Q: The most distinctive feature of this site is an arginine near the end of the target's chain, a positive charge beside a greasy helix. The target is a lipocalin-like domain-containing protein from Sphingomonadales, and the binder is a 74-residue minibinder. Here are the two starting sequences.
Target: MTGLPPMLAPPAMSDAQALAALVGGWQLVLWTTFHSDGTKDHPFGTDAIGQIMYSADGHMSCHLMRTDRPLFGKPSVYQVSDEELGQSMRGYSGYFGRFSIDAAAGVITHHVDGAWYPDWIGSDQARRFAFSGDRLFLEAEIGTDLVRIEWRRVVTDDSRRLAKGLR
Starting binder: MPSRELRRILAIAAEEANDREEFLRIALKQLIKVSKKLSDDEYEDNLAIFISNAMANGFSEEEIKSFYKEVEEQ

Predicted structure:
């Protein structure tokens, strides 16, 4: 028996319903890698920041990064060494593109149009998804590991003001 | 502070609705129906999350106010 948590189950939703729930902005809560031996770690730490956005017309973008990336301390990028740039980039991940939903299978596929890692351009990045309250979970296997990223819906100041005003 | 109630509300609306306006109406009806089970703060939080989702799906503040008033009067 593996030490991995149970995989996310497909939601009881149509594609259109899943799209409506996905649209908007989501803030990173936690990025976790679960290992088959029952251990886990957080690739960018437990305080990583990030954003994923889905638009109603089928576009997405995401960014994740470490919060402990040292400032370069230089006036411009032209004064930063290749080694410094490379080390900074190890704490960053981001891509954008389009997406499609197969709610019956419980999968969102990100169709990558541009990425921090160039080899991902033109790839399809399948993710199992689930909603829980204001949370979105996205997960996929990488080798024997399970990667799960927890996102929280961004609630705007306008939305909070309107909610107060309606009560 | 989304609750089990909000998740259930969205699931009902998602299952029953045929379009975006129907989704909004059903979700608001369910949220108001369960409001007596929630503290004022819990209700306000759930309503704010719902409104944020509705605006992201293209509903204006005016449309949301109008639907809320319509449903509340029932």
């Amino acid at each position: 028996m593996t030490g991995l948590p149970p995989m996310l189950a497909p939601p009881a939703m149509s594609d259109a319903q899943a799209l409506a729930a996905l649209v908007g902005g989501w803030q990173l809560v936690l990025w976790t890698t679960f290992h088959s031996d029952g251990t886990k770690d957080h690739p960018f730490g437990t305080d990583a920041i990030g954003q994923i956005m889905y638009s109603a017309d089928g576009h997405m973008s995401c960014h994740l990064m470490r919060t402990d990336r040292p400032l370069f301390g230089k006036p411009s990028v032209y004064q930063v060494s290749d080694e410094e740039l490379g080390q900074s980039m190890r704490g960053y991940s981001g891509y954008f593109g389009r997406f499609s939903i197969d709610a019956a299978a419980g999968v969102i596929t990100h169709h990558v149009d541009g990425a921090w890692y160039p080899d991902w351009i033109g790839s399809d990045q399948a993710r199992r998804f689930a909603f829980s309250g204001d949370r979105l979970f996205l997960e996929a296997e990488i080798g024997t590991d399970l990667v799960r990223i927890e996102w929280r819906r961004v609630v705007t100041d306008d939305s909070r003001r309107l909610a107060k005003g309606l009560r | 502070m989304p609750s089990r109630e909000l998740r259930r509300i969205l699931a009902i609306a998602a299952e029953e609705a045929n379009d975006r306006e129907e989704f909004l109406r059903i979700a608001l009806k369910q949220l108001i129906k369960v409001s007596k089970k929630l503290s004022d703060d819990e209700y306000e939080d759930n309503l704010a999350i719902f409104i944020s989702n509705a605006m992201a799906n293209g509903f204006s503040e005016e449309e949301i106010k109008s639907f809320y008033k319509e449903v509340e009067e029932q």
How does the starting design meet that arginine and its surroundings?

A: The arginine is the target's R167, and the binder's D40, on helix 3, forms a salt bridge with it. Further along that helix, L47 and I51 pack on the target's L162, A163 and L166, while S52 and N57 hydrogen-bond to target backbone. Helix 4 adds contacts to L162 and L166, and the binder's N-terminal end reaches G133 and D134. All of this is computed: structures and binding effects alike come from a prediction model's scoring of the interface, not from measurement.

Q: Take the mutant R7Q+I51F. R7, on helix 1, only grazes the target's F131, S132 and G133; I51, on helix 3, packs on S159, L162 and A163. What is the expected binding outcome?

A: Probably unchanged binding, so the starting design stays the reference. Q7's side chain now hydrogen-bonds to the backbone of F131, and F51 keeps I51's contacts and adds L166. Phenylalanine is also hydrophobic, which probably explains why this greasy patch tolerates it. L47 loses its own contact with L166, though, so the gain is partly a trade.

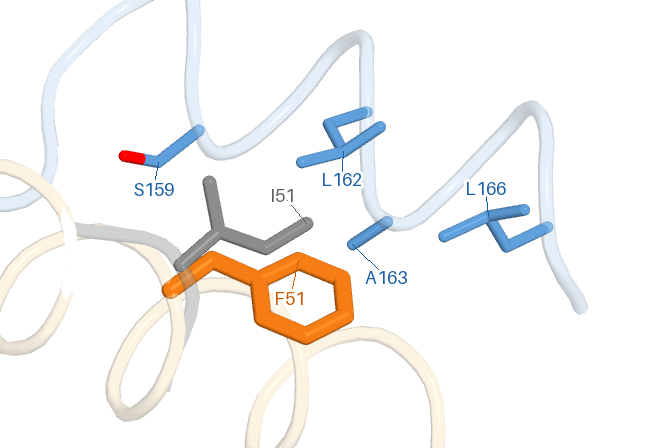
Close-up of I51F, with the old side chain gray, the new one orange, and the target's S159, L162, A163 and L166 blue. In every panel, a dashed line is a polar contact in that particular model; some don't hold up in repeat predictions, and the text doesn't count them.

Q: Next, E15R+Y43R. E15, on helix 1, has no steady contact with the target; Y43, on helix 3, packs on R167. Is this mutant worth synthesizing if my goal is tighter predicted binding?

A: Probably not; predicted binding looks unchanged, and neither substitution is kept. R15 still touches nothing steadily, and R43 loses the contact with R167. Two positive charges would be expected to repel, yet no penalty appears, and the contacts don't show what makes up for the loss.

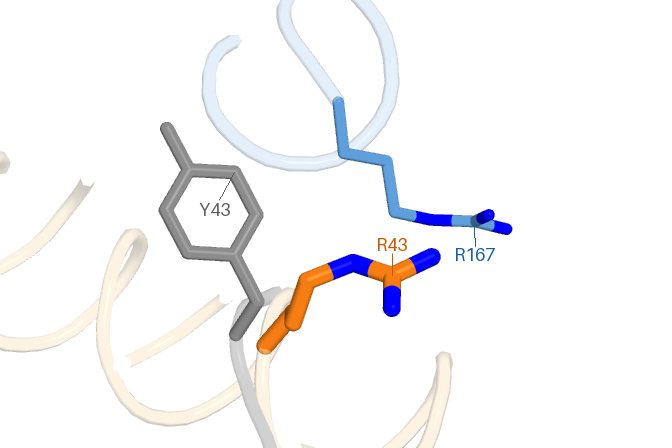
Close-up of Y43R beside the target's R167.

Q: Now I51R+S52H, neighbors on helix 3. I51 packs on S159, L162 and A163. S52's side chain hydrogen-bonds to the backbone of V154, and its own backbone hydrogen-bonds to S159. With this mutant, does the binder become less sticky toward the target?

A: Yes, much less sticky by prediction, and the design is left as it was. The model no longer places the binder reliably, so no new contacts can be read. A likely reason is that R51 puts a charge against a hydrophobic patch, but S52H came along with it and may share the blame.

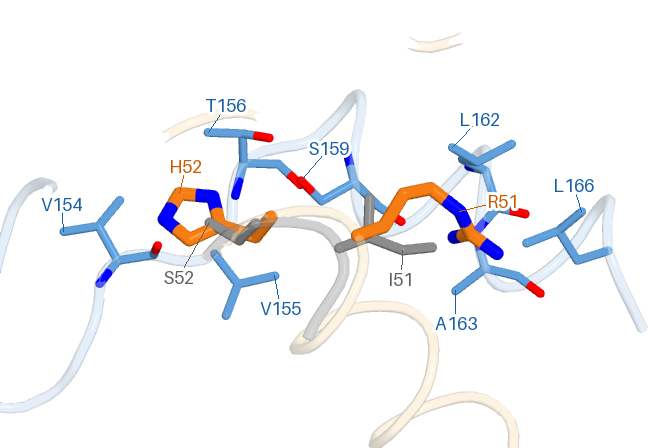
Close-up of I51R and S52H, with the mutant laid onto the earlier design's pose, near the target's V154, V155, T156, S159, L162, A163 and L166.

Q: Consider L10M+R20A. L10 sits on helix 1 and R20 on helix 2, and neither has a steady contact with the target. How should this mutant be ranked against the best design so far?

A: Well above it in predicted binding, so M10 and A20 are both carried forward. M10 now packs on the target's G133. Nearby, L6 reaches G133 and D134, and P2 reaches R135. The binder's A20 only brushes the target's own A20. Methionine's long, flexible, hydrophobic side chain may help at G133, but the pair was tried together, so the credit can't be divided.

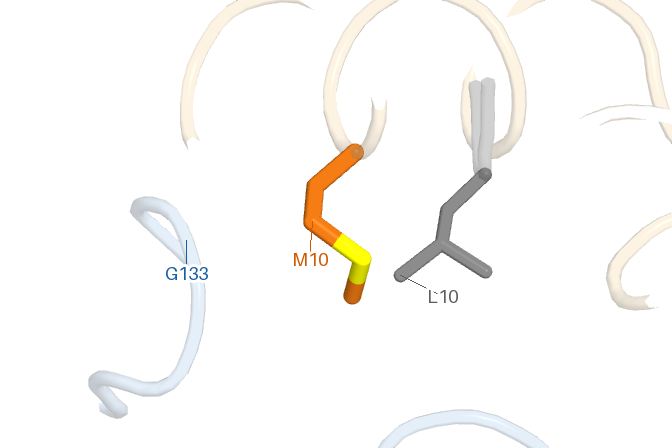
Close-up of L10M beside the target's G133.

Q: Claim: the A56Y mutant is a better binder than the best design so far. A56, on helix 3, packs on the target's V23. Agree or disagree?

A: Disagree; it is predicted to bind far worse, and A56 stays. Y56 still packs on V23 and adds G24, but D40 and E44 lose their packing on R167, and K65 lets go of L166. The likely problem is size: the bulky ring seems to gain a local contact while disturbing others.

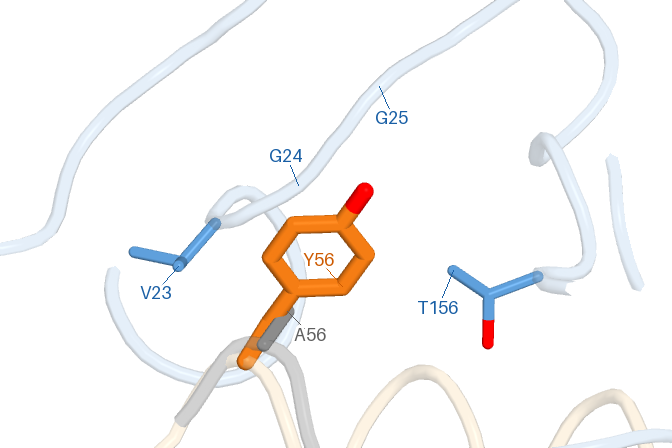
Close-up of A56Y near the target's V23, G24, G25 and T156.

Q: Sort Y68H into one of three bins: stronger binder, weaker binder, or no change. Y68 is on helix 4 and packs on L166.

A: Weaker binder, according to the model, so Y68 stays. H68 still packs on L166, and E44 even gains a salt bridge with R167. Against that, M10 loses G133, M55 loses D158 and K65 loses L166. Histidine is smaller and more polar than tyrosine, which probably suits a leucine less well.

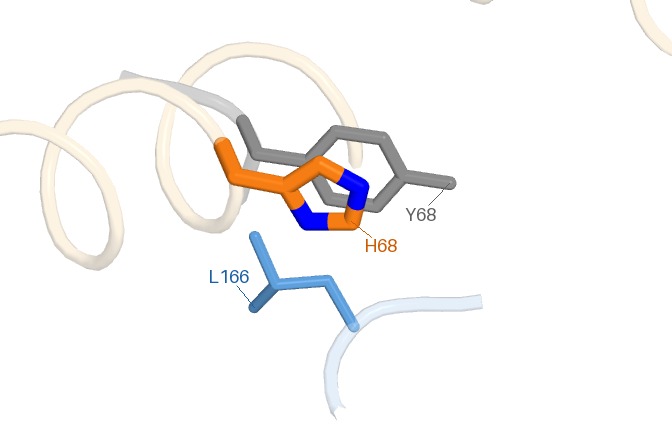
Close-up of Y68H beside the target's L166.

Q: What is the expected binding outcome of A14F? A14, on helix 1, packs on the target's M13, and its backbone hydrogen-bonds to Q17.

A: Probably improved binding, and F14 joins the best design so far. The new side chain packs on M13, A21 and F131. All three are nonpolar, so a large aromatic ring probably buries more hydrophobic surface here than alanine's single methyl group.

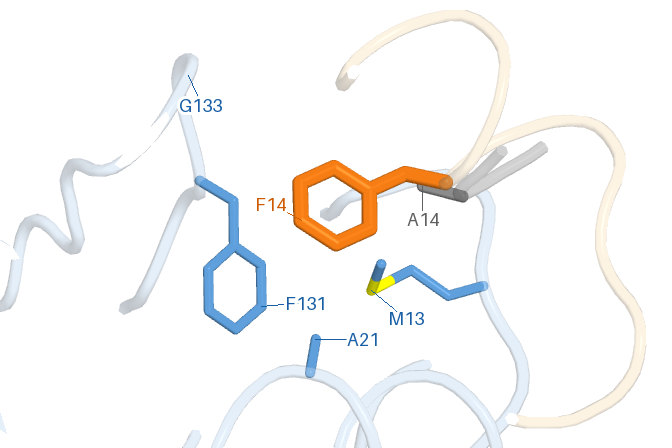
Close-up of A14F among the target's M13, A21, F131 and G133.

Q: Is A17G+N18P worth synthesizing for tighter predicted binding? Both residues sit in the loop between helices 1 and 2. A17's backbone hydrogen-bonds to the target's Q17, and N18 just grazes Q17.

A: No, it is predicted to bind worse, so A17 and N18 remain. Neither new residue holds a steady contact. P2, L6 and M10 also lose their contacts with R135, D134 and G133 respectively. Glycine's extra flexibility may unsettle the loop, but this pair alone can't separate it from the proline.

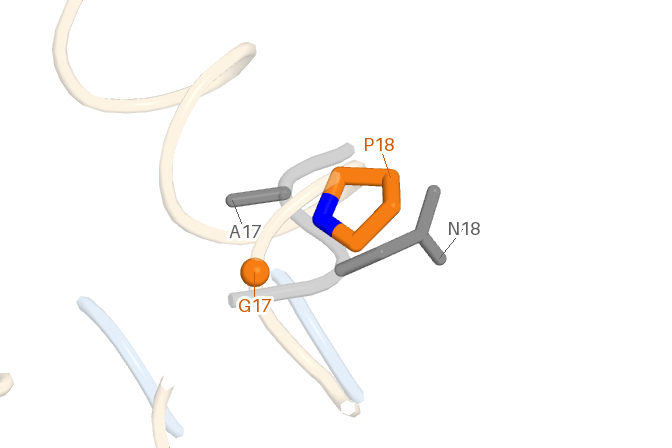
Close-up of A17G and N18P, with the old binder laid onto the new pose and no target residue close enough to be drawn.

Q: With D40E+A56G, does the binder become less sticky? Both are on helix 3: D40 forms the salt bridge with R167, and A56 packs on V23.

A: Yes, less sticky in the prediction; neither substitution is kept. E40 still forms the salt bridge, whereas G56 hardly meets V23. The lost methyl contact is therefore the more likely cause, though the two changes were made together.

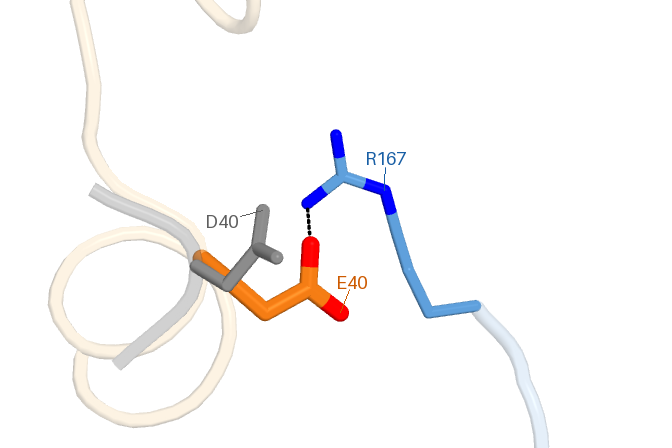
Close-up of D40E beside the target's R167.

Q: How does A17P+I51N rank against the best design so far? A17's loop backbone hydrogen-bonds to Q17, and I51 on helix 3 packs on S159, L162 and A163.

A: Below it, by prediction, so both original residues stay. P17 has no steady contact. N51's side chain hydrogen-bonds to the backbone of S159 but no longer packs on A163. P2, L6 and M10 lose contacts again, while D19 and F23 pick up new ones. Asparagine is polar where the target is greasy, which may hurt, but A17P could be responsible too.

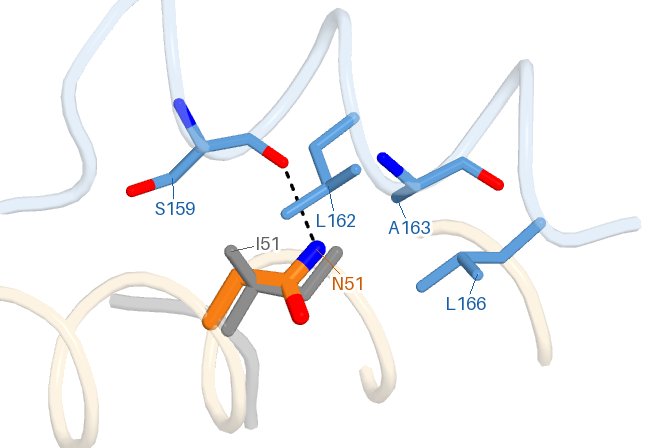
Close-up of I51N near the target's S159, L162, A163 and L166.

Q: Claim: S52A is a better binder than the best design so far. S52's side chain hydrogen-bonds to the backbone of V154, and its backbone hydrogen-bonds to S159. Agree or disagree?

A: Disagree; it's predicted to be about equal, and S52 is retained. A52 makes only slight contact with R153, V154, V155 and S159, because alanine cannot replace the side chain's hydrogen bond. M55 gains packing on S159, which may offset the loss.

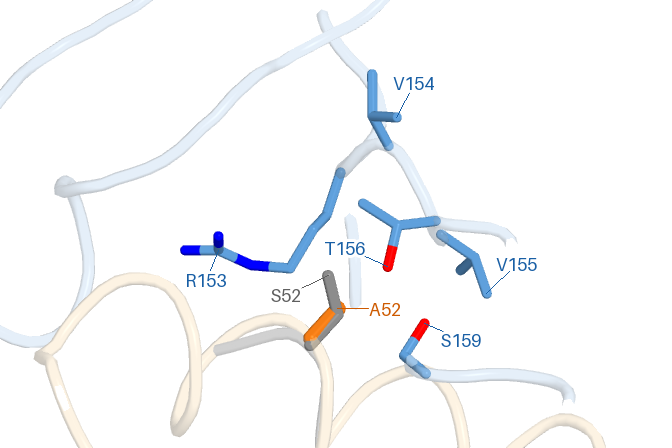
Close-up of S52A near the target's R153, V154, V155, T156 and S159.

Q: Sort N18P+M55F: stronger, weaker or no change? N18, in the loop, just grazes Q17; M55, on helix 3, packs on D158.

A: Stronger binder, the model suggests, and both P18 and F55 are carried forward. P18 still only grazes Q17. F55 packs on D158 and S159, and S52's side chain now hydrogen-bonds to S159 and to the backbone of T156. The broader aromatic surface of F55 may help, though the pair doesn't isolate it. The result also shows that P18 is compatible with a gain, which shifts suspicion in the earlier loop mutant toward A17G.

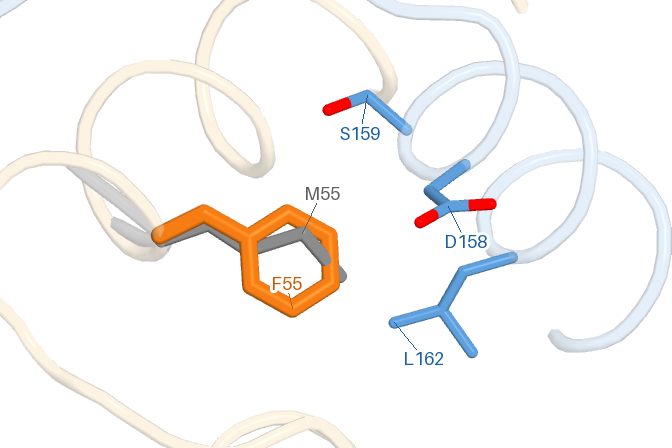
Close-up of M55F near the target's D158, S159 and L162.

Q: What is the expected binding outcome of D40E alone? D40 still holds its salt bridge with R167.

A: Probably unchanged binding, so D40 stays. E40 keeps the negative charge on a longer side chain, but here it only skims R167. The contacts don't explain why losing the salt bridge costs nothing in the prediction.

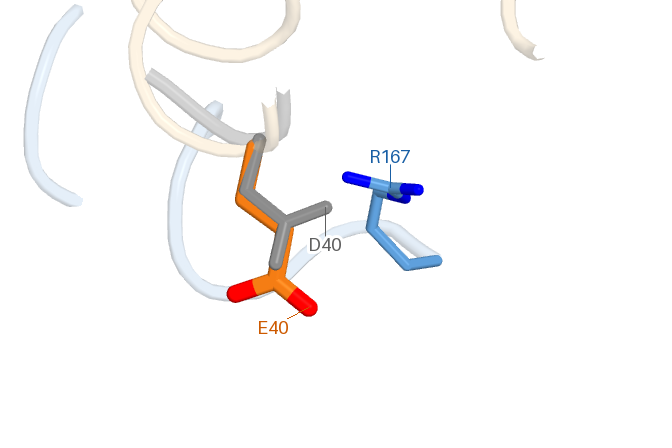
Close-up of D40E beside the target's R167, in the later design.

Q: Is A17G+N53T worth synthesizing for tighter predicted binding? A17's backbone hydrogen-bonds to Q17. N53, on helix 3, packs on R153, and its side chain hydrogen-bonds to the backbone of the target's A20.

A: No, it is predicted to bind much worse, and neither substitution is kept. The whole pose shifts. G17 has no steady contact; T53 stays with R153 but loses A20, and P2 and L6 lose contacts as well. Threonine's shorter side chain may not reach both partners, but A17G confounds the result.

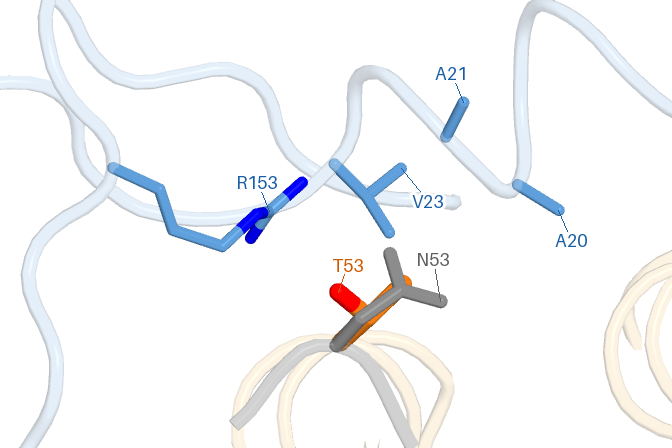
Close-up of N53T near the target's A20, A21, V23 and R153.

Q: Next, S35E+D40E. S35, on helix 2, barely meets R167, while D40 forms the salt bridge. Does the binder become less sticky?

A: No, equally sticky by prediction, so the design stands. E35 takes over the salt bridge with R167 and E40 merely grazes it. The arginine's charge is still answered, just from another position.

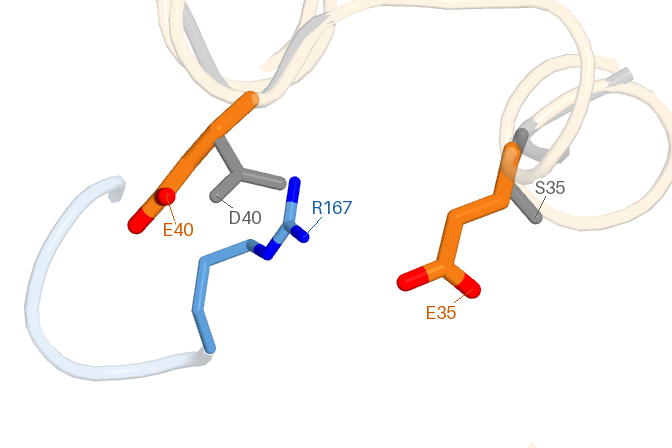
Close-up of S35E and D40E around the target's R167.

Q: Which design finishes best, and what separates it from the start?

A: The one carrying L10M+A14F+N18P+R20A+M55F, predicted to bind far better than the starting design.
Final binder: MPSRELRRIMAIAFEEAPDAEEFLRIALKQLIKVSKKLSDDEYEDNLAIFISNAFANGFSEEEIKSFYKEVEEQ

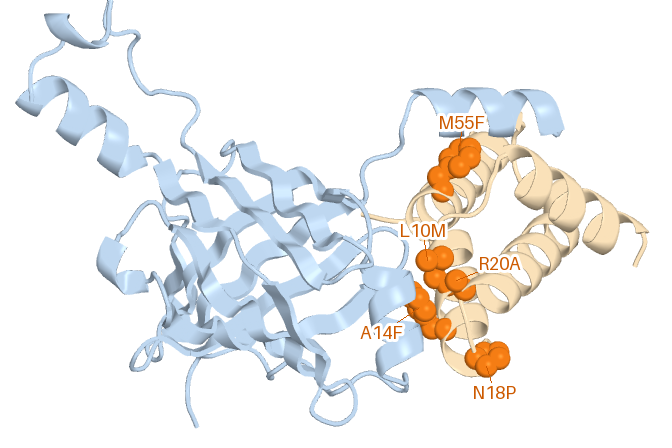
The whole final complex, target pale blue and binder pale orange, with the side chains that differ from the start shown as orange spheres.

Q: So what does this target want from a binder?

A: The predictions favor a greasy side chain at 51, facing L162 and A163: isoleucine or phenylalanine, with arginine and asparagine appearing only in mutants predicted to be weaker. They favor alanine at 56, since tyrosine seems too disruptive and glycine probably too small, and tyrosine over histidine at 68, against L166. Phenylalanine at 14 suits the patch formed by M13, A21 and F131. Phenylalanine at 55 and methionine at 10 look useful, but each arrived with a partner.

A17 is best left alone: every mutant that changes it loses its backbone hydrogen bond to Q17 and is predicted to be weaker, always alongside another change. N53 also deserves caution. R167 accepts an acid at 40, aspartate or glutamate, or one at 35. At 52, serine's hydrogen bonds look dispensable, since alanine holds level. Above all, the predictions advise against putting charge into the L162 patch or bulk against V23.